# Substitutions in an antibody Fv against a Uma2 family endonuclease

The target was a Uma2 family endonuclease from unclassified Moorena.

Target sequence: MPRLPIYSRLGVPEIWCYDSGKLTIYLLQEGEYVEQAKSRVFPELPIQELPSLIERHRADGRRAIRRTVRDWARNYF

Starting Fv, numbered sequentially along each chain: VH: EVKLDETGGGLVQPGRPMKLSCVASGFSFGIYLANWVRQSPEKGLEWVAQIEFIFDELETYYSDSVKGRFTISRDDSKSSVYLQMNNLRAEDMGIYYCTSARGGPYYWGQGTLVTVSA VL: DVVMTQTPLSLPVSLGDQASISCRSSQSLQFSPNINNLHWYLQKPGQSPKLLIYKATNRASGVPDRFSGSGSGTDFTLKISRVEAEDLGVYFCSQTLGTSITFGGGTKLEIK

Modelled complex:
């Protein structure tokens, strides 16, 4: 099953995965990845907006999606 | 509480280099977006450089007046942002502020004075 | 570059007056219906700029409620309902729409 990791940061083991229209955030806790409702790293981001943003740019490819998400995120900083 | 503290300013001769440092505290998980802004009586507040480290992608941007001479960088292990200034000119003189944003508000340090004089 | 135009350049007031400062941008600063990338700062004599209002309407922590921001798109206003001596100084608007930040020229709030 393909998963699209969008974000993973060294030193903060949080992973963002997009699969089949659903964005899922995982945090490494005591050796296991646990699903989270919100990002600990970026609590200010409205993650519920991401599925529609990703789908609008799906045809542009994975690198374009990552850049689009990054540009979107900076407006909440 | 978020705090930014700039250091490294002082008197420098034209053509010489200087490195500014900005130490941040109170930012959970580090600094993702930071700028250097300078202030002079002649030009007011003037953006100098930006560094972004969002989703593990590093990007830097420079105003045209400093491009090629200045370099912005970061060291997350020291919670720091730097401005390496090479070939300083009289027009680079001013108070340099480090700014950073998290969750909407932009925080500013107290500034560090850069004086360029022969 | 996004040009920021502030008016007035100088605003003489008496203590207790209402004050209103305008900022116009050469491009829309609106990212979404509720987000405008426009911010207001106060610089008191001898001090660094301090954030008053971010994203057009949100007061920064510790900022008194006599300060309010309004506007969207290209036209923004900072209001002070009752000016106090501690409010005197130079007010700046700034935009963060793109990578570069640009600033208004400033408005000096001073006693008549």
């Amino acid at each position: 099953m393909p998963r699209l990791p969008i974000y993973s940061r060294l030193g903060v083991p949080e992973i963002w995965c997009y699969d089949s229209g659903k964005l899922t955030i995982y945090l490494l806790q005591e050796g296991e990845y646990v699903e989270q409702a919100k990002s600990r790293v970026f609590p200010e981001l409205p993650i519920q907006e991401l599925p529609s943003l990703i789908e609008r740019h799906r045809a542009d490819g994975r690198r374009a999606i990552r850049r689009t998400v990054r540009d979107w995120a900076r407006n909440y900083f | 509480e978020v705090k930014l503290d700039e250091t490294g300013g002082g008197l420098v001769q034209p053509g010489r280099p200087m490195k500014l440092s900005c130490v941040a505290s109170g930012f959970s998980f580090g600094i993702y977006l930071a700028n250097w802004v300078r202030q002079s009586p002649e030009k007011g507040l003037e953006w100098v450089a930006q560094i972004e480290f969002i989703f593990d992608e590093l990007e830097t941007y420079y105003s045209d007046s400093v491009k090629g001479r200045f370099t912005i960088s970061r060291d997350d292990s020291k919670s720091s942002v730097y401005l390496q200034m090479n070939n300083l000119r009289a027009e680079d003189m001013g108070i340099y502020y480090c700014t950073s944003a998290r969750g909407g508000p932009y925080y500013w340090g107290q500034g560090t004075l850069v004086t360029v004089s022969a | 570059d996004v040009v920021m135009t502030q008016t007035p350049l100088s605003l003489p007031v008496s203590l207790g007056d209402q004050a209103s400062i305008s900022c116009r941008s050469s491009q829309s600063l609106q990212f979404s219906p509720n987000i405008n990338n426009l911010h207001w700062y106060l610089q008191k004599p001898g001090q660094s700029p301090k954030l008053l209002i971010y994203k057009a309407t949100n007061r920064a922590s510790g900022v008194p409620d006599r300060f309010s921001g309004s506007g969207s798109g290209t036209d923004f206003t900072l209001k002070i309902s009752r000016v106090e001596a501690e409010d005197l100084g130079v007010y700046f608007c700034s935009q963060t729409l793109g990578t570069s930040i640009t600033f208004g020229g400033g408005t000096k709030l001073e006693i008549k």

Every structure and effect on binding described here was computed, and none was measured.

## VH Y32F, E52Y and A101P

In the starting design, VH Tyr32 (CDR-H1) lay against the target's Arg9, Val41 and Phe42. VH Glu52 (CDR-H2) formed salt bridges with target Arg70 and Arg74, and VH Ala101 (CDR-H3) touched target Phe77.

The predicted effect was positive, and this variant became the template for further substitutions. VH Tyr52 hydrogen-bonded to the target backbone at Arg70 and Arg74 and packed against those residues and Phe77. VH Phe32 met target Tyr7, Val41 and Phe42, while VH Pro101 stayed on target Phe77. Better aromatic packing probably helped, though no single substitution could be credited.

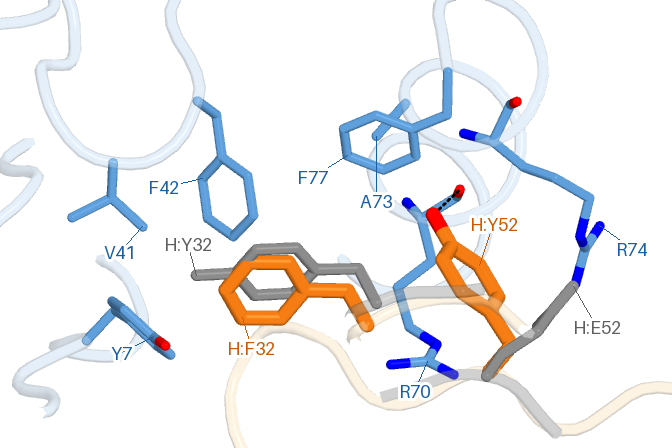
VH E52Y and Y32F, with old side chains in gray, new ones in orange and target residues, including Val41, Phe42, Arg70 and Arg74, in blue. These views use one predicted model apiece and draw its polar contacts as dashes; some don't hold up in repeat predictions, and the text doesn't count them.

## VH E57W

In the template, VH Glu57 (CDR-H2) paired with target Arg66 and Arg70 and made a backbone hydrogen bond to the latter.

The variant was predicted to bind more weakly. Tryptophan rested on target Arg66 and Val69, but the pose moved and nearby backbone hydrogen bonds disappeared. Added bulk seemingly could not replace a negative charge beside these arginines.

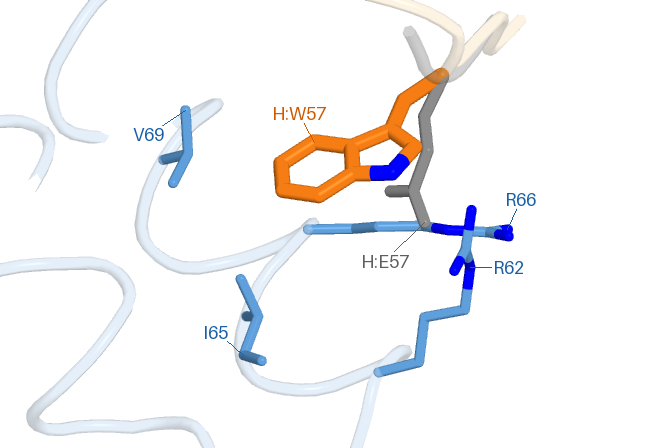
VH E57W near target Arg62, Ile65, Arg66 and Val69, with the old binder superimposed on the new pose.

## VH F55T

VH Phe55 (CDR-H2) packed against target Trp16, Val69 and Arg70, and its backbone bonded to target Arg66.

Threonine had a negative predicted effect. It kept the backbone bond and the contact with target Arg70 but no longer reached Trp16 or Val69, suggesting that this hydrophobic patch called for a larger side chain.

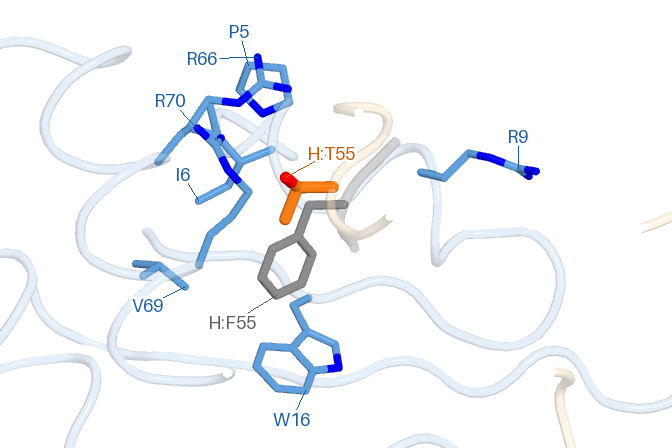
VH F55T with target residues including Trp16, Arg66, Val69 and Arg70.

## VH I54Y

VH Ile54 (CDR-H2) sat among target Phe42, Arg70 and Phe77, with a backbone hydrogen bond to that arginine.

Weaker binding was predicted. Tyrosine lay along target Val69, Arg70 and Ala73, away from the phenylalanines, and VH Phe55 and Glu57 lost backbone hydrogen bonds. The ring may have fitted poorly where isoleucine had been, disturbing the loop.

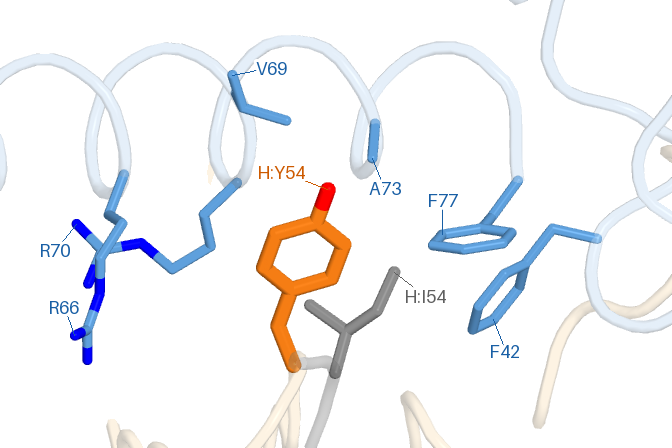
VH I54Y among target Phe42, Val69, Arg70, Ala73 and Phe77.

## VH Y52H

VH Tyr52 covered target Arg70, Arg74 and Phe77 while bonding to the helix backbone.

With histidine, the predicted effect was negative. The smaller ring only grazed target Arg74, and VH Gln50 lost its hydrogen bond to that residue. Histidine probably lacked the reach to combine packing with backbone bonding.

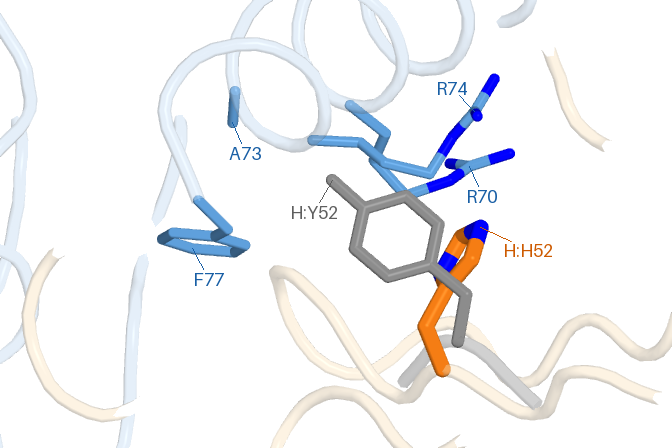
VH Y52H beside target Arg70, Ala73, Arg74 and Phe77.

## VH Y52D and R102W, VL T99Q

VH Tyr52 lay on the target helix at Arg70 and Arg74. VH Arg102 (CDR-H3) formed a salt bridge with target Glu44 and bonded to the backbone of target Val41, while VL Thr99 (CDR-L3) touched target Arg74.

The predicted effect was strongly negative, and no reliable binding pose emerged. Losing both the tyrosine's packing and the arginine's charge pairing was a plausible cause, but the contributions could not be separated.

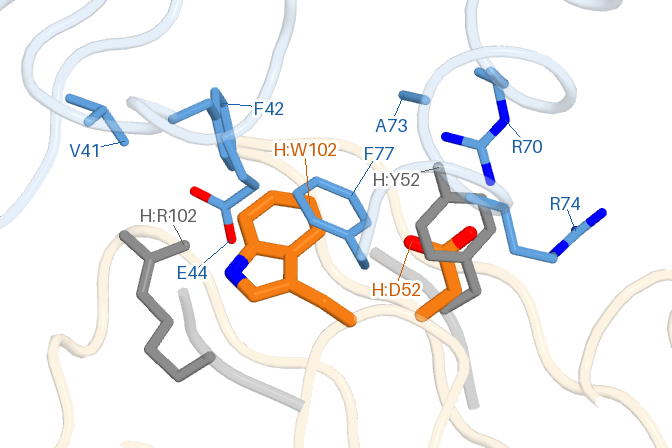
VH R102W and Y52D, superimposed on the template's pose, near target Val41, Glu44, Arg70 and Arg74.

## VH G103L

VH Gly103 (CDR-H3) made a backbone hydrogen bond to target Glu44.

Predicted binding was essentially unchanged, so the template kept glycine. Leucine preserved the bond and added packing against target Pro43 and Glu44. There was apparently room for a side chain here, but little to gain from one.

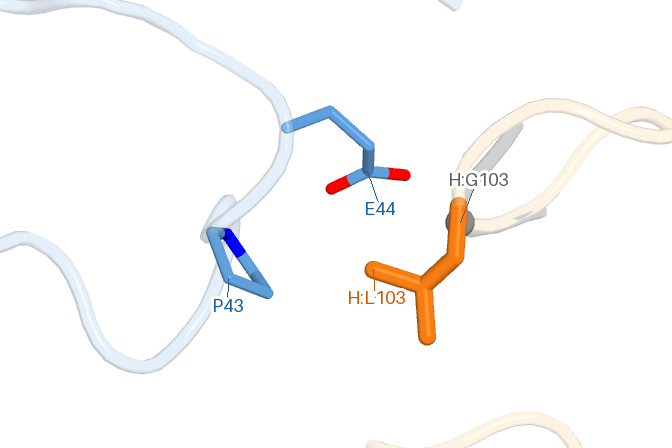
VH G103L next to target Pro43 and Glu44.

## VH E59W

VH Glu59 (CDR-H2) formed salt bridges with target Arg67, Arg70 and Arg74.

This variant was predicted to bind far more weakly and could not be placed on the target with confidence. Since nothing else was substituted, position 59 clearly mattered. The likely cause was lost charge pairing with the arginine cluster, perhaps compounded by tryptophan's bulk.

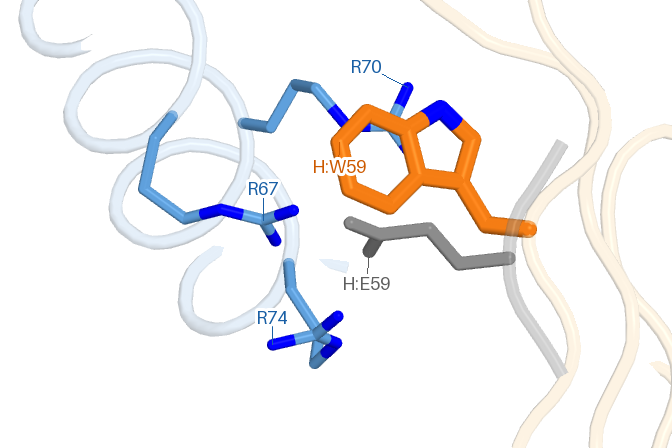
VH E59W, superimposed on the template's pose, with target Arg67, Arg70 and Arg74.

## VL F31Q

VL Phe31 (CDR-L1) nestled against target Trp72, Asn75 and Tyr76.

Glutamine had a large negative predicted effect and left the pose uncertain. A flexible, polar side chain was presumably a poor replacement for a flat ring beside the target's aromatic residues.

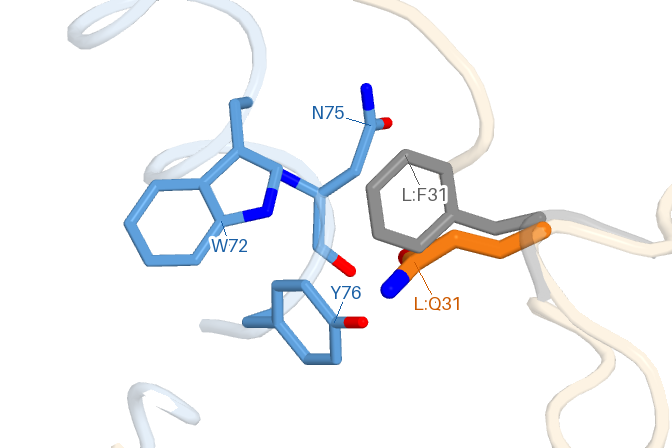
VL F31Q, superimposed on the template's pose, with target Trp72, Asn75 and Tyr76.

## VH G30H and Y52W, VL T99I

VH Gly30 (CDR-H1) had no consistent contact with the target. VH Tyr52 bonded to the target backbone at Arg70 and Arg74, and VL Thr99 leaned on the latter residue.

Much weaker binding was predicted. VH His30 reached target Val41, but VL Ile99 scarcely met target Arg74, and VH Trp52 lay on target Ala73 and Arg74 without the backbone bonds. Although not isolated here, the loss of tyrosine's hydroxyl may have contributed.

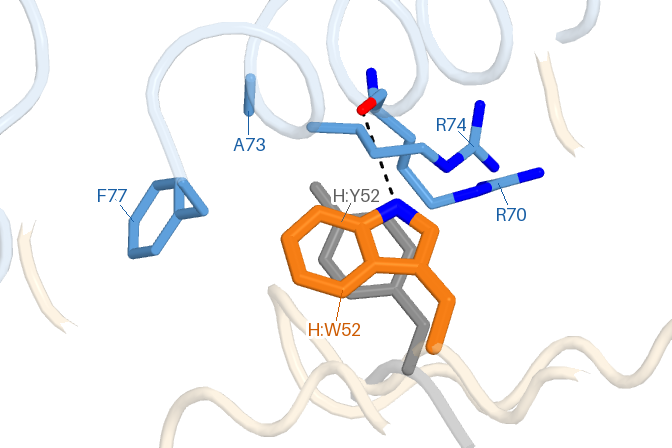
VH Y52W against target Arg70, Ala73, Arg74 and Phe77.

## VH D56N and E59I, VL F31G

VH Asp56 (CDR-H2) had no lasting target contact. VH Glu59 paired with target Arg67, Arg70 and Arg74, and VL Phe31 touched target Trp72, Asn75 and Tyr76.

The predicted effect was strongly negative, with no dependable pose. VH Glu59 and VL Phe31 had each been sensitive to substitution alone, so their removal probably explained the result, which said little about VH D56N.

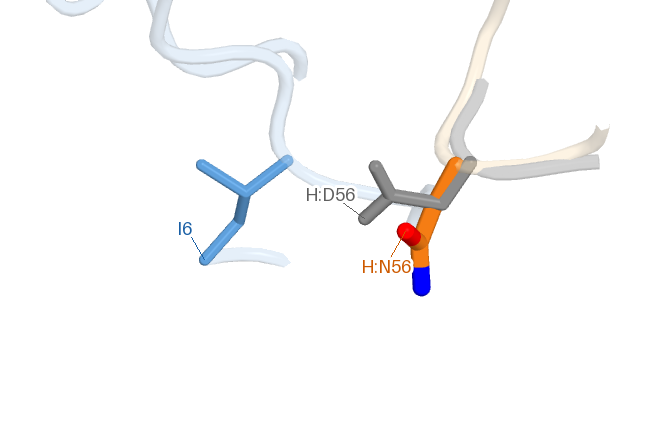
VH D56N, superimposed on the template's pose, near target Ile6.

## VH F32M and L33V, VL T96R

In CDR-H1, VH Phe32 contacted target Tyr7, Val41 and Phe42, and VH Leu33 contacted target Phe77. VL Thr96 (CDR-L3) only brushed target Asn75.

Together, the substitutions had a negative predicted effect. VH Met32 retained only target Phe42, while VH Val33 still met target Phe77. VL Arg96 gained packing and a bond to the backbone of target Arg74, but brought like charges together. Either repulsion or reduced CDR-H1 packing could have outweighed those gains.

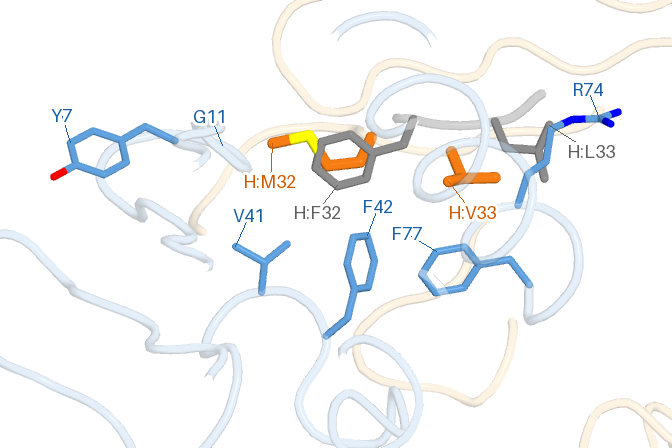
VH F32M and L33V with target residues including Tyr7, Val41, Phe42 and Phe77.

## VH F55W

The ring of VH Phe55 lay against target Trp16, Val69 and Arg70.

The predicted effect was about neutral, and phenylalanine stayed in the template. Tryptophan maintained these contacts and the backbone bond to target Arg66, and also reached target Ala73. Set beside the threonine variant, this suggested that either large aromatic ring could cover the patch.

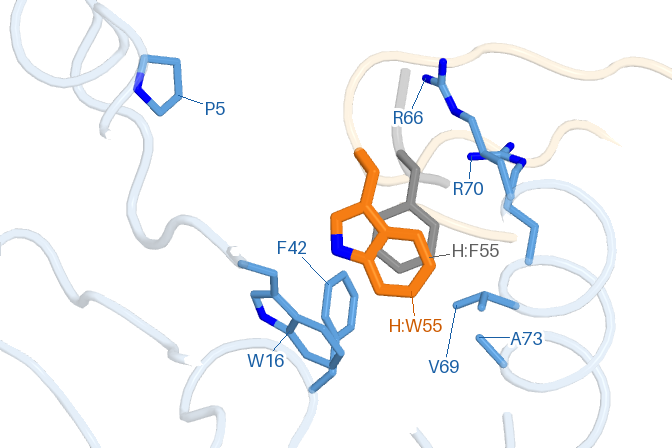
VH F55W near target Trp16, Arg66, Val69, Arg70 and Ala73.

## VL F31L, I35G and T99S

VL Phe31 packed against target Trp72, Asn75 and Tyr76, with VL Ile35 (CDR-L1) also on that tyrosine. VL Thr99 contacted target Arg74.

The variant was predicted to bind much more weakly, and its pose changed. VL Leu31 kept only target Asn75, VL Gly35 made no stable contact, and VL Ser99 hardly reached target Arg74. Shrinking these side chains together probably stripped away much of VL's support.

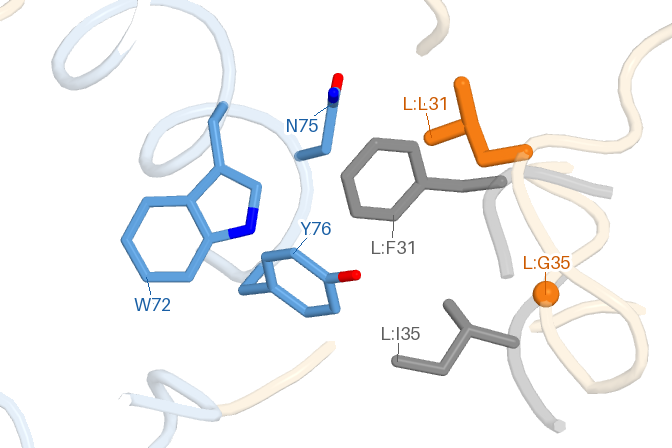
VL F31L and I35G beside target Trp72, Asn75 and Tyr76.

## VH F29D and I54Y, VL K55Y

VH Phe29 (CDR-H1) touched target Leu10 and Val41, and VH Ile54 touched target Phe42, Arg70 and Phe77. VL Lys55 (CDR-L2) hydrogen-bonded to the target backbone at Asn75 and Phe77.

A large negative effect was predicted, and the pose was unresolved. VH I54Y had already been unfavorable alone. Placing a charge on a hydrophobic patch and removing the lysine may have added to the cost.

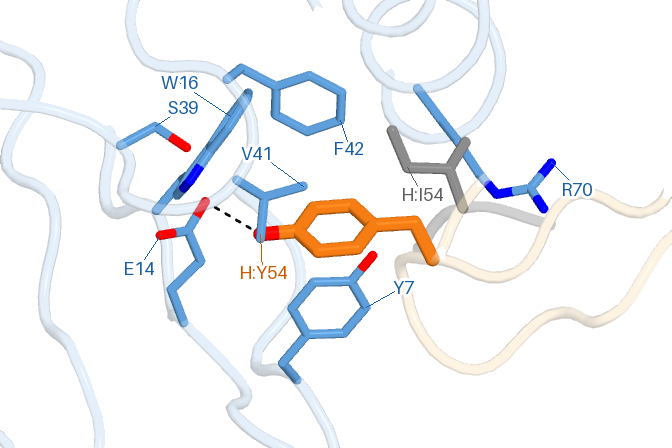
VH I54Y with target residues including Tyr7, Trp16, Val41, Phe42 and Arg70.

## VH F29Y, Y52N and F55M

VH Phe29 rested on target Leu10 and Val41; VH Tyr52 on target Arg70, Arg74 and Phe77; and VH Phe55 on target Trp16, Val69 and Arg70.

Predicted binding was far weaker. VH Tyr29 met target Pro13 and Val41, VH Asn52 only skimmed target Arg70, and VH Met55 touched target Arg66 and Val69 but not Trp16. Losing the CDR-H2 rings was the likely problem, in line with the earlier single substitutions there.

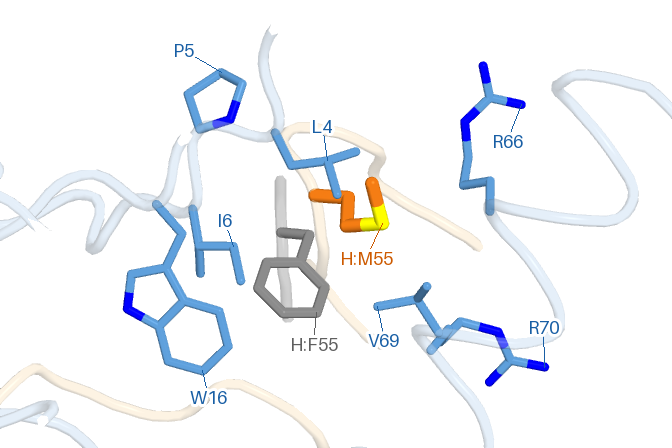
VH F55M with target residues including Trp16, Arg66, Val69 and Arg70.

## VH F29Y

VH Phe29, lying against target Leu10 and Val41, was here substituted alone.

This variant was predicted to bind more tightly and became the template. Tyrosine kept those contacts and added target Pro13, while VH Phe27 gained a backbone hydrogen bond to target Arg9. The longer side chain seemed to seat CDR-H1 better on the target loop. In the preceding variant, its companions had evidently masked any benefit.

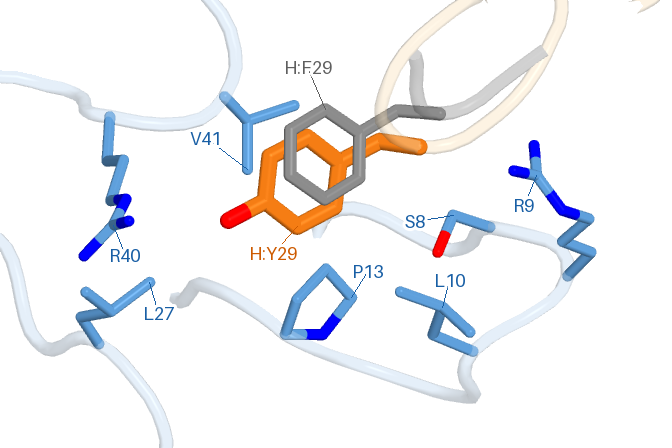
VH F29Y near target Arg9, Leu10, Pro13 and Val41.

## VH F27L, F32S and F55I

In the new template, the backbone of VH Phe27 (CDR-H1) bonded to target Arg9. VH Phe32 contacted target Ile6, Val41 and Phe42, and VH Phe55 contacted target Leu4, Ile6, Trp16 and Val69.

The predicted effect was strongly negative. VH Leu27 made no persistent contact, VH Ser32 just grazed target Phe42, and VH Ile55 reached only target Val69 and Arg70. New salt bridges from VH Asp56 to target Arg66 and Arg70 apparently could not offset the lost aromatic packing.

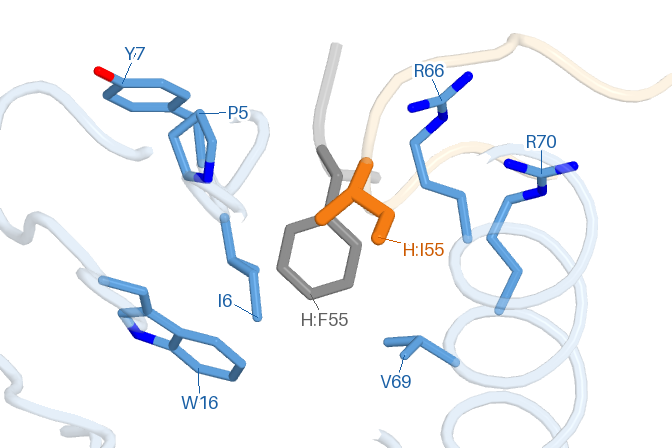
VH F55I among target Ile6, Trp16, Arg66, Val69 and Arg70.

## The final design and what the target favored

The best design carried VH F29Y, Y32F, E52Y and A101P, with VL unchanged. It was predicted to bind far more tightly than the starting Fv, through a confidently modelled interface.

Final Fv: VH: EVKLDETGGGLVQPGRPMKLSCVASGFSYGIFLANWVRQSPEKGLEWVAQIYFIFDELETYYSDSVKGRFTISRDDSKSSVYLQMNNLRAEDMGIYYCTSPRGGPYYWGQGTLVTVSA VL: DVVMTQTPLSLPVSLGDQASISCRSSQSLQFSPNINNLHWYLQKPGQSPKLLIYKATNRASGVPDRFSGSGSGTDFTLKISRVEAEDLGVYFCSQTLGTSITFGGGTKLEIK

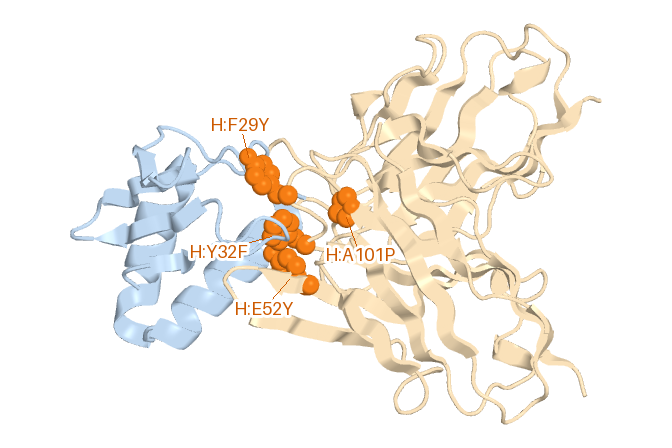
The final complex, with the target in pale blue, the binder in pale orange and the substituted side chains as orange spheres.

Along the target's arginine-rich helix, the predictions favored acidic residues at VH 57 and 59, and a tyrosine at VH 52 that could both pack and bond to the backbone. The hydrophobic patches favored tyrosine at VH 29, isoleucine over tyrosine at VH 54, phenylalanine or tryptophan at VH 55, and phenylalanine at VL 31 against target Trp72 and Tyr76.

Support for VH Phe32, Pro101 and Arg102 and for VL Ile35 and Lys55 was less direct, coming only from their contacts and from combined substitutions.

The predictions argued against trading the glutamates for hydrophobic bulk, shrinking the interface's aromatic side chains and, more tentatively, placing a positive charge near target Arg74. Extra contact alone, as at VH 103, brought no predicted gain. The favored binder paired negative charges with the target's arginines and laid well-fitted rings on its hydrophobic patches.